# Fitting a minibinder to RecX

A protein surface that mixes positive charge with nonpolar side chains poses a double problem. A binder must cover the nonpolar groups while leaving the charged ones either solvated or suitably paired. The chosen site on the regulatory protein RecX from Flavobacteriales is such a surface, with lysines and arginines alongside tyrosines and leucines.

Target sequence: MLYPSILKKLESYCAYQERSYKEIQLKLKLLKIEEELMEEYIIYLIEHNYLNEERFACSFARGKHNYKKWGRIRITNELKLHGVSSYNIKTALNEIKEEDYLQNFKELTEKEWNNTKEPLLQKKKRKVSDFLFRKGYESYLIFKKIEELCTLNG

Starting binder, 66 residues: MVDKFEEVFEVGAKLRKSGEEPDVEGLREGLVEAGSNDDEAFDFVDSLDDDQAEDLAEFAYPLYYV

A model of the two together, with the target as the first chain:
């Protein structure tokens, strides 16, 4: 038996933003729903189109890249933690156009480089690269761009 | 993760609800104000950067208030 008050809360939770299966399980746990009912709630949400793994993955990737400037490595790792399939992760990453990704990376790197007030060049390179690694960008992009910036500034 | 560090996520949700900045310092201060004695919770907060702290609060807010 699905409780109507719980359904209303789950529907609102999904309407607030796209949700992963794991996020729904967690919400149900916090609402103290019996484990044997959890699958029934999840099936309800899927059947009524409130819950969709591909939509979640795509919305997640777009949002984290556009607003948090995450690189593909971090987006991938976080989607894996959400239990998203490799197929849906690939679909989600393809929603980020390569030229937009590279432009956003360039702008982020230049901003961080200019804002890092470190007089020792090697320490500046390390600080900026560590920041970009935490954001989840590929090492070849990071090292190429930092070397480029060092050449322009000496 | 929420299972083990529920009070950290609840603090993050509360900061987001109040409009306060949910950075690492804010999370740590929130644990102190809540009276937490859980050294693992403080260690977890100390392991975050501010971007991760904000992400935690954004994740937690609808969990507790929506």
């Amino acid at each position: 038996m699905l409780y109507p008050s719980i359904l209303k809360k789950l529907e609102s939770y999904c309407a607030y933003q796209e949700r992963s299966y794991k996020e729904i399980q967690l919400k149900l746990k916090l609402l103290k729903i019996e484990e044997e009912l959890m699958e029934e709630y999840i099936i309800y949400l899927i059947e009524h189109n409130y819950l969709n793994e591909e939509r979640f993955a795509c919305s997640f990737a777009r949002g984290k890249h556009n607003y948090k400037k995450w690189g593909r490595i971090r987006i991938t790792n976080e989607l894996k933690l959400h239990g998203v399939s490799s197929y849906n992760i690939k679909t989600a990453l393809n929603e980020i156009k390569e030229e937009d990704y590279l432009q956003n990376f360039k702008e982020l790197t230049e901003k961080e480089w200019n804002n890092t007030k470190e007089p020792l060049l090697q320490k500046k390179k390390r600080k900026v690269s560590d920041f970009l690694f935490r954001k989840g960008y590929e090492s070849y992009l990071i090292f190429k761009k930092i070397e480029e910036l060092c050449t322009l500034n000496g | 993760m929420v299972d083990k560090f529920e009070e950290v996520f609840e603090v993050g949700a509360k900061l987001r609800k109040s409009g306060e900045e949910p950075d690492v310092e804010g999370l740590r201060e929130g644990l102190v104000e809540a009276g937490s004695n859980d050294d693992e919770a403080f260690d977890f907060v100390d392991s975050l950067d501010d971007d991760q702290a904000e992400d935690l609060a954004e994740f937690a807010y609808p969990l507790y208030y929506v």

All structures and binding outcomes here come from a predictive model, and none is measured. Each variant carries substitutions in the binder and is compared with the parent sequence, meaning the best design so far.

## The C-terminus and helices 1 and 4

Val66Ala shortens the binder's last residue, which rests against target Ser12 and Tyr16. From what the model says, this likely diminishes binding greatly. No reliable bound arrangement emerges, suggesting that a lone methyl group covers too little of the tyrosine ring.

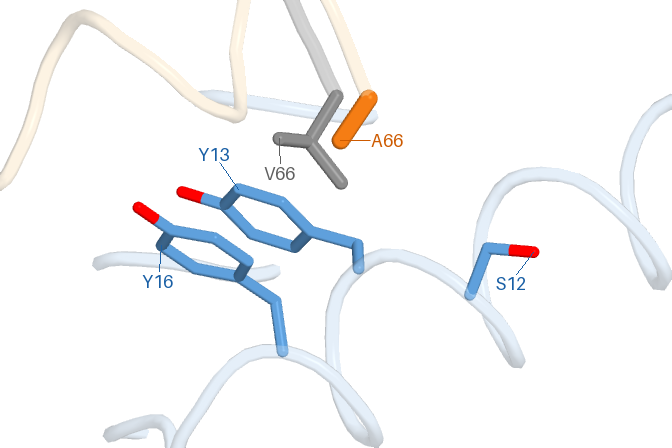
Val66Ala near target Ser12, Tyr13 and Tyr16, with the old side chain gray, the new one orange and target residues blue. Dashes in these pictures mark polar contacts in a single prediction; some don't hold up in repeat predictions, and the text doesn't count them.

The next variant combines Arg16Glu in helix 1 with Asp55Leu in helix 4. The arginine grazes target Tyr16, and the aspartate forms a salt bridge with target Lys68. Predicted binding is far weaker than the parent's, and the binder's placement is uncertain. Leucine cannot pair with lysine, but the charge reversal at position 16 may also contribute.

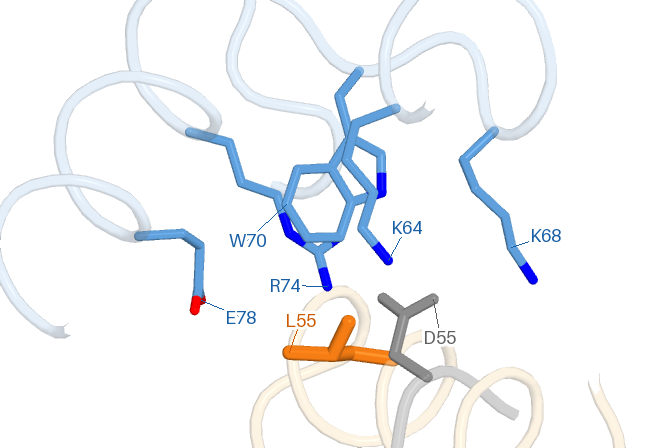
Asp55Leu laid onto the earlier design's pose, near target Lys64, Lys68, Trp70 and Arg74.

Gly12Ala in helix 1 and Gln52Asp in helix 4 replace residues with no lasting target contact. Together they yield a binder predicted to grip more firmly. Asp52 forms salt bridges with target Arg74 and Arg134, a plausible source of the gain, while Ala12 makes no steady contact but might stabilize its helix. Both substitutions enter the parent sequence.

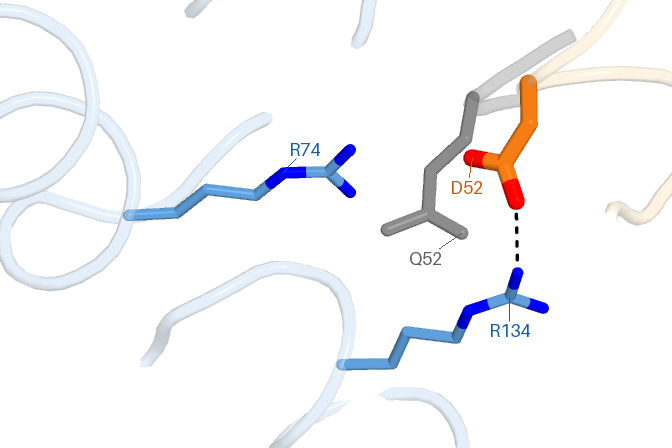
Gln52Asp with target Arg74 and Arg134.

Glu6Phe and Glu7Pro alter helix 1, where Glu6 brushes target Leu30 and Glu7 has no regular partner. The model expects binding to rise. Phe6 lies against target Leu26 and Leu30, which probably suit an aromatic ring better than a carboxylate. Pro7 makes no steady contact, and its share is unknown. Both are carried forward.

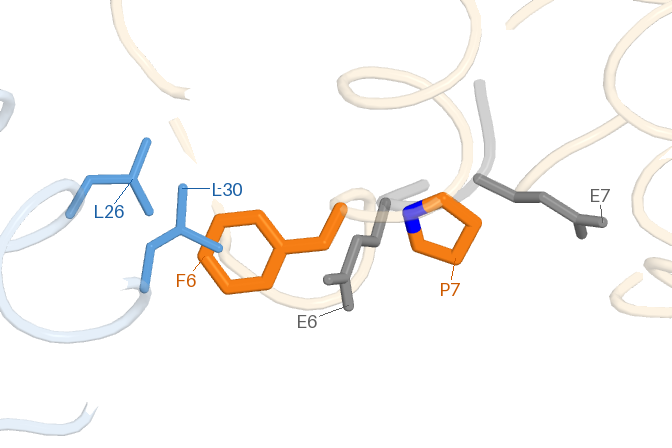
Glu6Phe and Glu7Pro near target Leu26 and Leu30.

Asp52Glu lengthens the acid paired with target Arg74 and Arg134, while Val66Leu enlarges the residue on target Ser12 and Tyr16. The model indicates that the pair likely diminishes binding. Glu52 only skims Arg74. Leu66 keeps Tyr16 and gains a backbone hydrogen bond to target Lys27, but leaves Ser12. Either longer side chain may fit less well, and the parent stands.

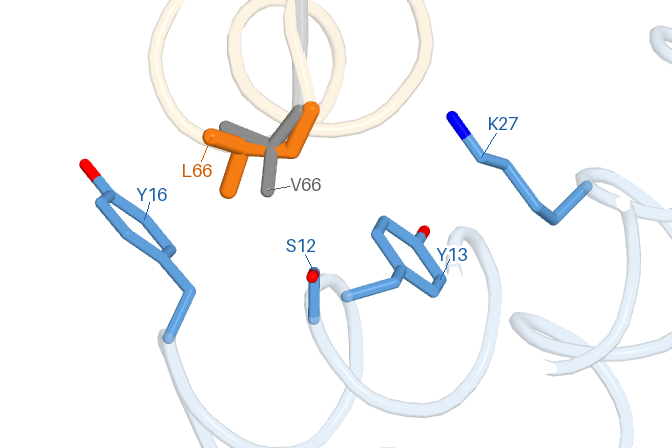
Val66Leu with target Ser12, Tyr13, Tyr16 and Lys27.

Phe6Trp enlarges the ring on target Leu26 and Leu30, and Glu54Lys reverses a helix 4 charge paired with target Lys68. This variant's computed binding is weaker than the parent's. Trp6 still covers both leucines, but Lys54 finds no partner, and binder Asp51 loses its bridge to target Lys135. Repulsion from the basic surface is a reasonable explanation, although the tryptophan is not tested alone.

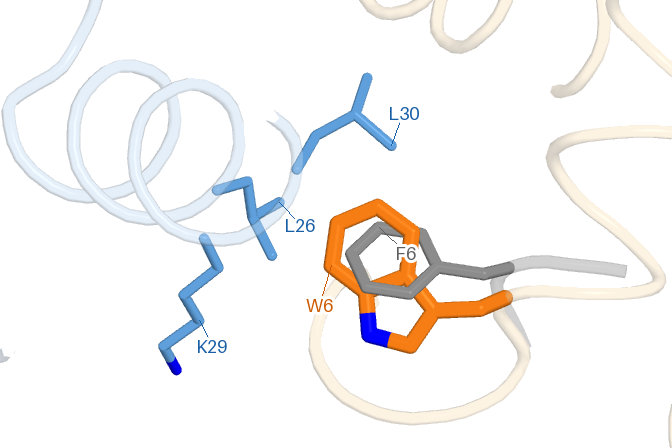
Phe6Trp with target Leu26, Lys29 and Leu30.

## Helix 4 and the loop before it

Glu58Asp shortens another partner of target Lys68. With it, Leu63Asp replaces a residue that nestles against target Leu26, Lys27 and Leu30 and hydrogen-bonds to Lys27 through the backbone. The resulting binder is predicted to grip far less firmly, with no dependable docking. Burying a carboxylate among leucines is probably costly, and the shorter acid at 58 may add to the loss.

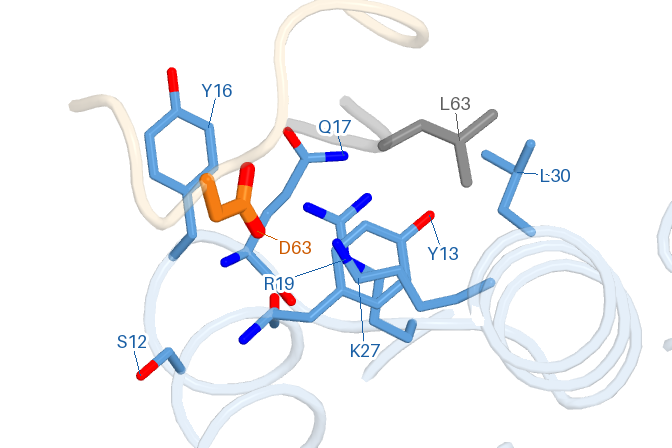
Leu63Asp laid onto the earlier design's pose, near target Tyr13, Tyr16, Lys27 and Leu30.

Asp49Asn neutralizes a loop residue bridged to target Arg134, and Tyr64Ala removes a helix 4 ring lying on target Leu30. The model expects binding to fall steeply and cannot place the binder with confidence. Lost charge, lost nonpolar cover or both could be responsible.

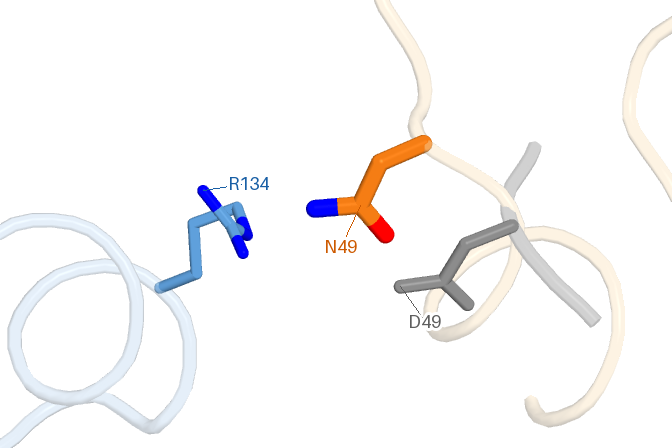
Asp49Asn near target Arg134.

Asp49Glu instead lengthens that partner of target Arg134 while preserving its charge. From what the model says, this likely has little effect on binding, so the parent is retained. Glu49 keeps the bridge and also leans against the arginine. Binder Asp51 switches from target Lys135 to Arg134, and binder Glu54 releases target Lys68. The charged network appears able to rearrange at little cost.

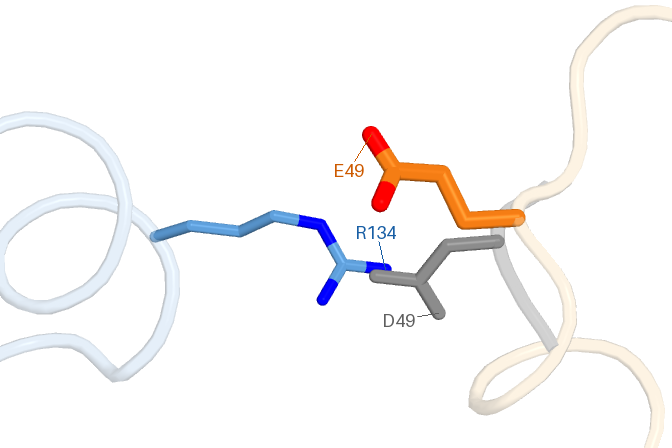
Asp49Glu with target Arg134.

## The N-terminus and helix 3

Val2Asp changes an N-terminal residue that has no steady target contact in the current parent. Predicted binding is stronger, and this variant becomes the parent sequence. Asp2 itself only grazes target Leu26, but binder Met1 now settles against target Lys22. The acid may reposition the terminus or complement the site's positive charge.

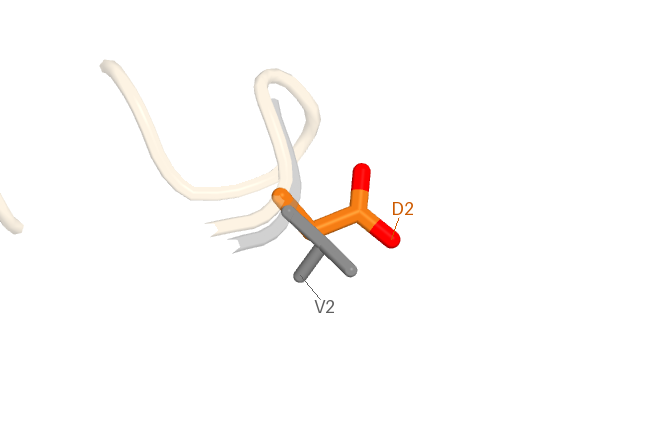
Val2Asp, with no target residue close enough to be drawn.

Phe44Leu alters a helix 3 residue that does not engage the target. It yields a binder expected to grip about as firmly as the parent. Leu44 likewise stays out of the interface, presumably a tolerable nonpolar exchange, and is not adopted.

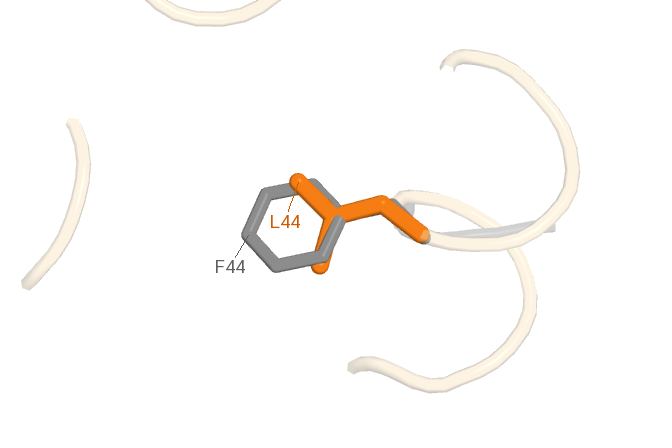
Phe44Leu, with no target residue near enough to show.

## The leucine patch and the basic surface

Phe6Arg and Tyr64Ser replace aromatic residues, the first on target Leu26, Lys29 and Leu30, the second on Leu30. The model expects binding to drop sharply and finds no convincing complex. A charged group and a small polar one probably cover these leucines poorly, though their effects cannot be separated.

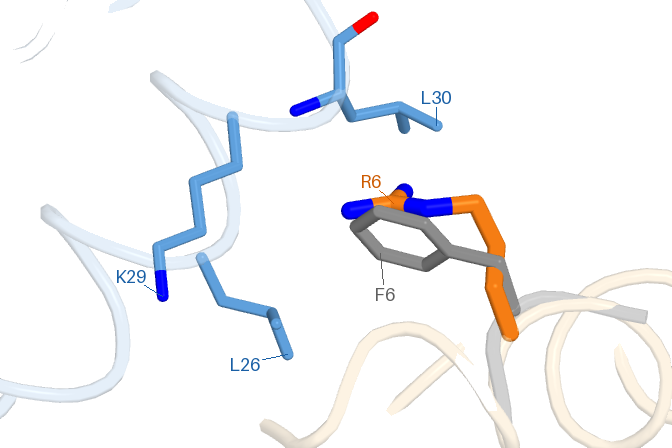
Phe6Arg laid onto the earlier design's pose, near target Leu26, Lys29 and Leu30.

Asp51Glu extends the helix 4 acid paired with target Lys135. According to the model, binding is likely about unchanged, and the parent remains. Glu51 preserves the bridge, while binder Glu54 again releases target Lys68. That pairing seems dispensable, perhaps because other acids serve the same lysine.

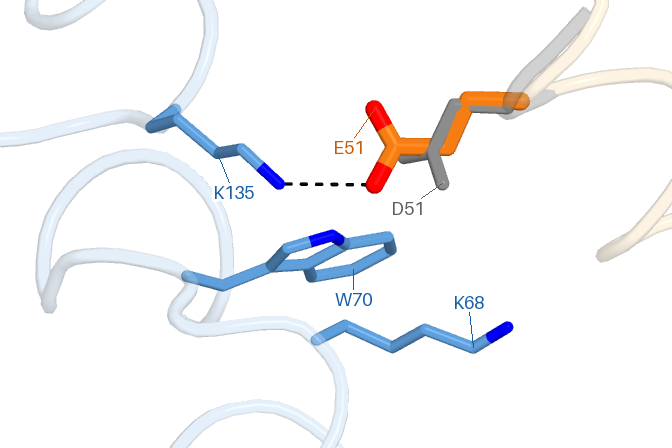
Asp51Glu with target Lys68, Trp70 and Lys135.

## Along the chain from the N-terminus to helix 4

Met1Glu and Asp3Lys replace residues resting on the target, the methionine on Lys22 and His82 and the aspartate on Lys29. Modelled binding is weaker than the parent's. Neither new residue holds a contact. Binder Asp2 now bridges to target Lys29, and binder Pro62 gains a backbone hydrogen bond to target Lys27 but leaves target Arg19. Binder Phe6 also parts from Lys29. The new interactions apparently fail to repay the lost packing.

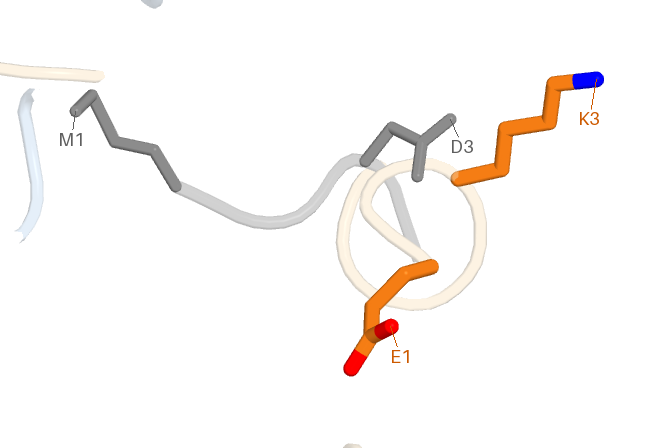
Met1Glu and Asp3Lys, with the old binder laid onto the new pose and no target residue close enough to be drawn.

Asp2Val and Asp52Gln restore starting residues where Asp2 brushes target Leu26 and Asp52 pairs with target Arg74. This binder is predicted to grip much less firmly. Val2 has no steady contact, and Gln52 merely skims Arg74. Binder Met1 leaves target Lys22, and binder Asp49 loses target Arg134. The two acids may therefore support contacts beyond their own.

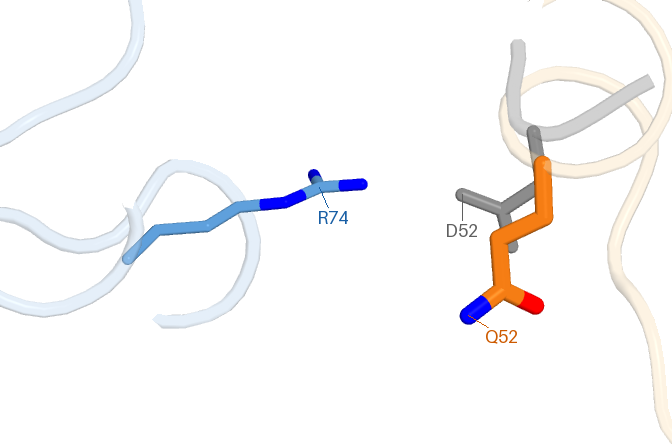
Asp52Gln near target Arg74.

Val32Glu adds a charge in helix 2, at a position with no regular target contact. The model expects binding to hold, and the parent is kept. Glu32 finds no partner either, suggesting that extra negative charge does not help at every location.

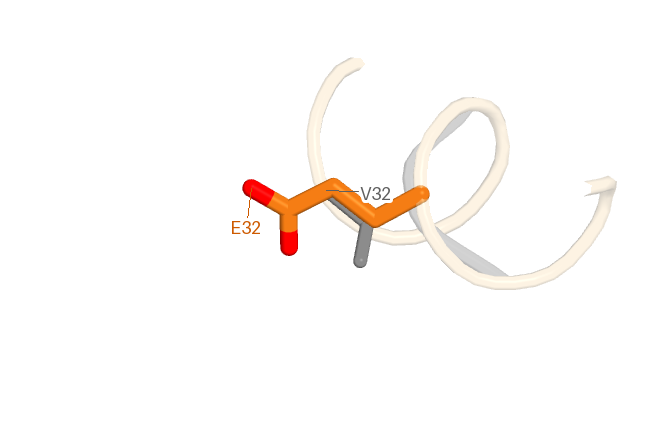
Val32Glu, with no target residue within drawing range.

Glu58Asp, which shortens a partner of target Lys68, now accompanies Leu63Lys. The leucine sits among target Tyr13, Leu26, Lys27 and Leu30, with its backbone bonded to Lys27. From what the model says, the pair likely diminishes binding severely, and no trustworthy arrangement emerges. Position 63 seems to suit neither charge, but both charged variants also carry Asp58, which could share the blame.

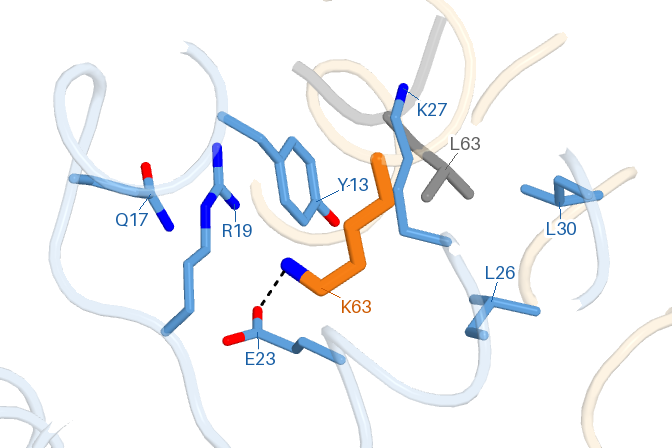
Leu63Lys near target Tyr13, Leu26, Lys27 and Leu30.

## What RecX asks of a binder

The best design carries Val2Asp, Glu6Phe, Glu7Pro, Gly12Ala and Gln52Asp. Its interface is modelled with confidence, and its predicted binding is far stronger than that of the starting binder.

Final sequence: MDDKFFPVFEVAAKLRKSGEEPDVEGLREGLVEAGSNDDEAFDFVDSLDDDDAEDLAEFAYPLYYV

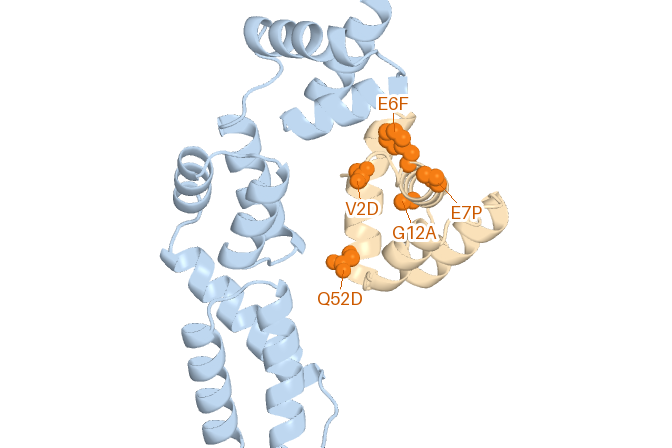
The final complex, with the target pale blue, the binder pale orange and side chains that differ from the start shown as orange spheres.

The predictions favor nonpolar cover for target Leu26 and Leu30, supplied by binder Phe6, Phe9, Phe59, Leu63 and Tyr64. Binder Tyr61, Pro62 and Val66 extend this cover over target Tyr16. The clearest single result is at position 66, where valine is strongly preferred to alanine.

They also favor acids facing the basic surface: binder position 49 toward target Arg134, 51 toward Lys135, 52 toward Arg74, and 54, 55 and 58 toward Lys68, with 55 also reaching Lys64. Either aspartate or glutamate serves at 49 and 51, while the best-predicted designs keep aspartate at 52 and glutamate at 58. At the N-terminus, Asp2 is favored, with binder Met1 on target Lys22 and His82 and binder Asp3 on target Lys29.

The changes to avoid, though mostly judged from paired substitutions, are shrinking or charging the nonpolar contacts and neutralizing or reversing the acids that face the target's lysines and arginines.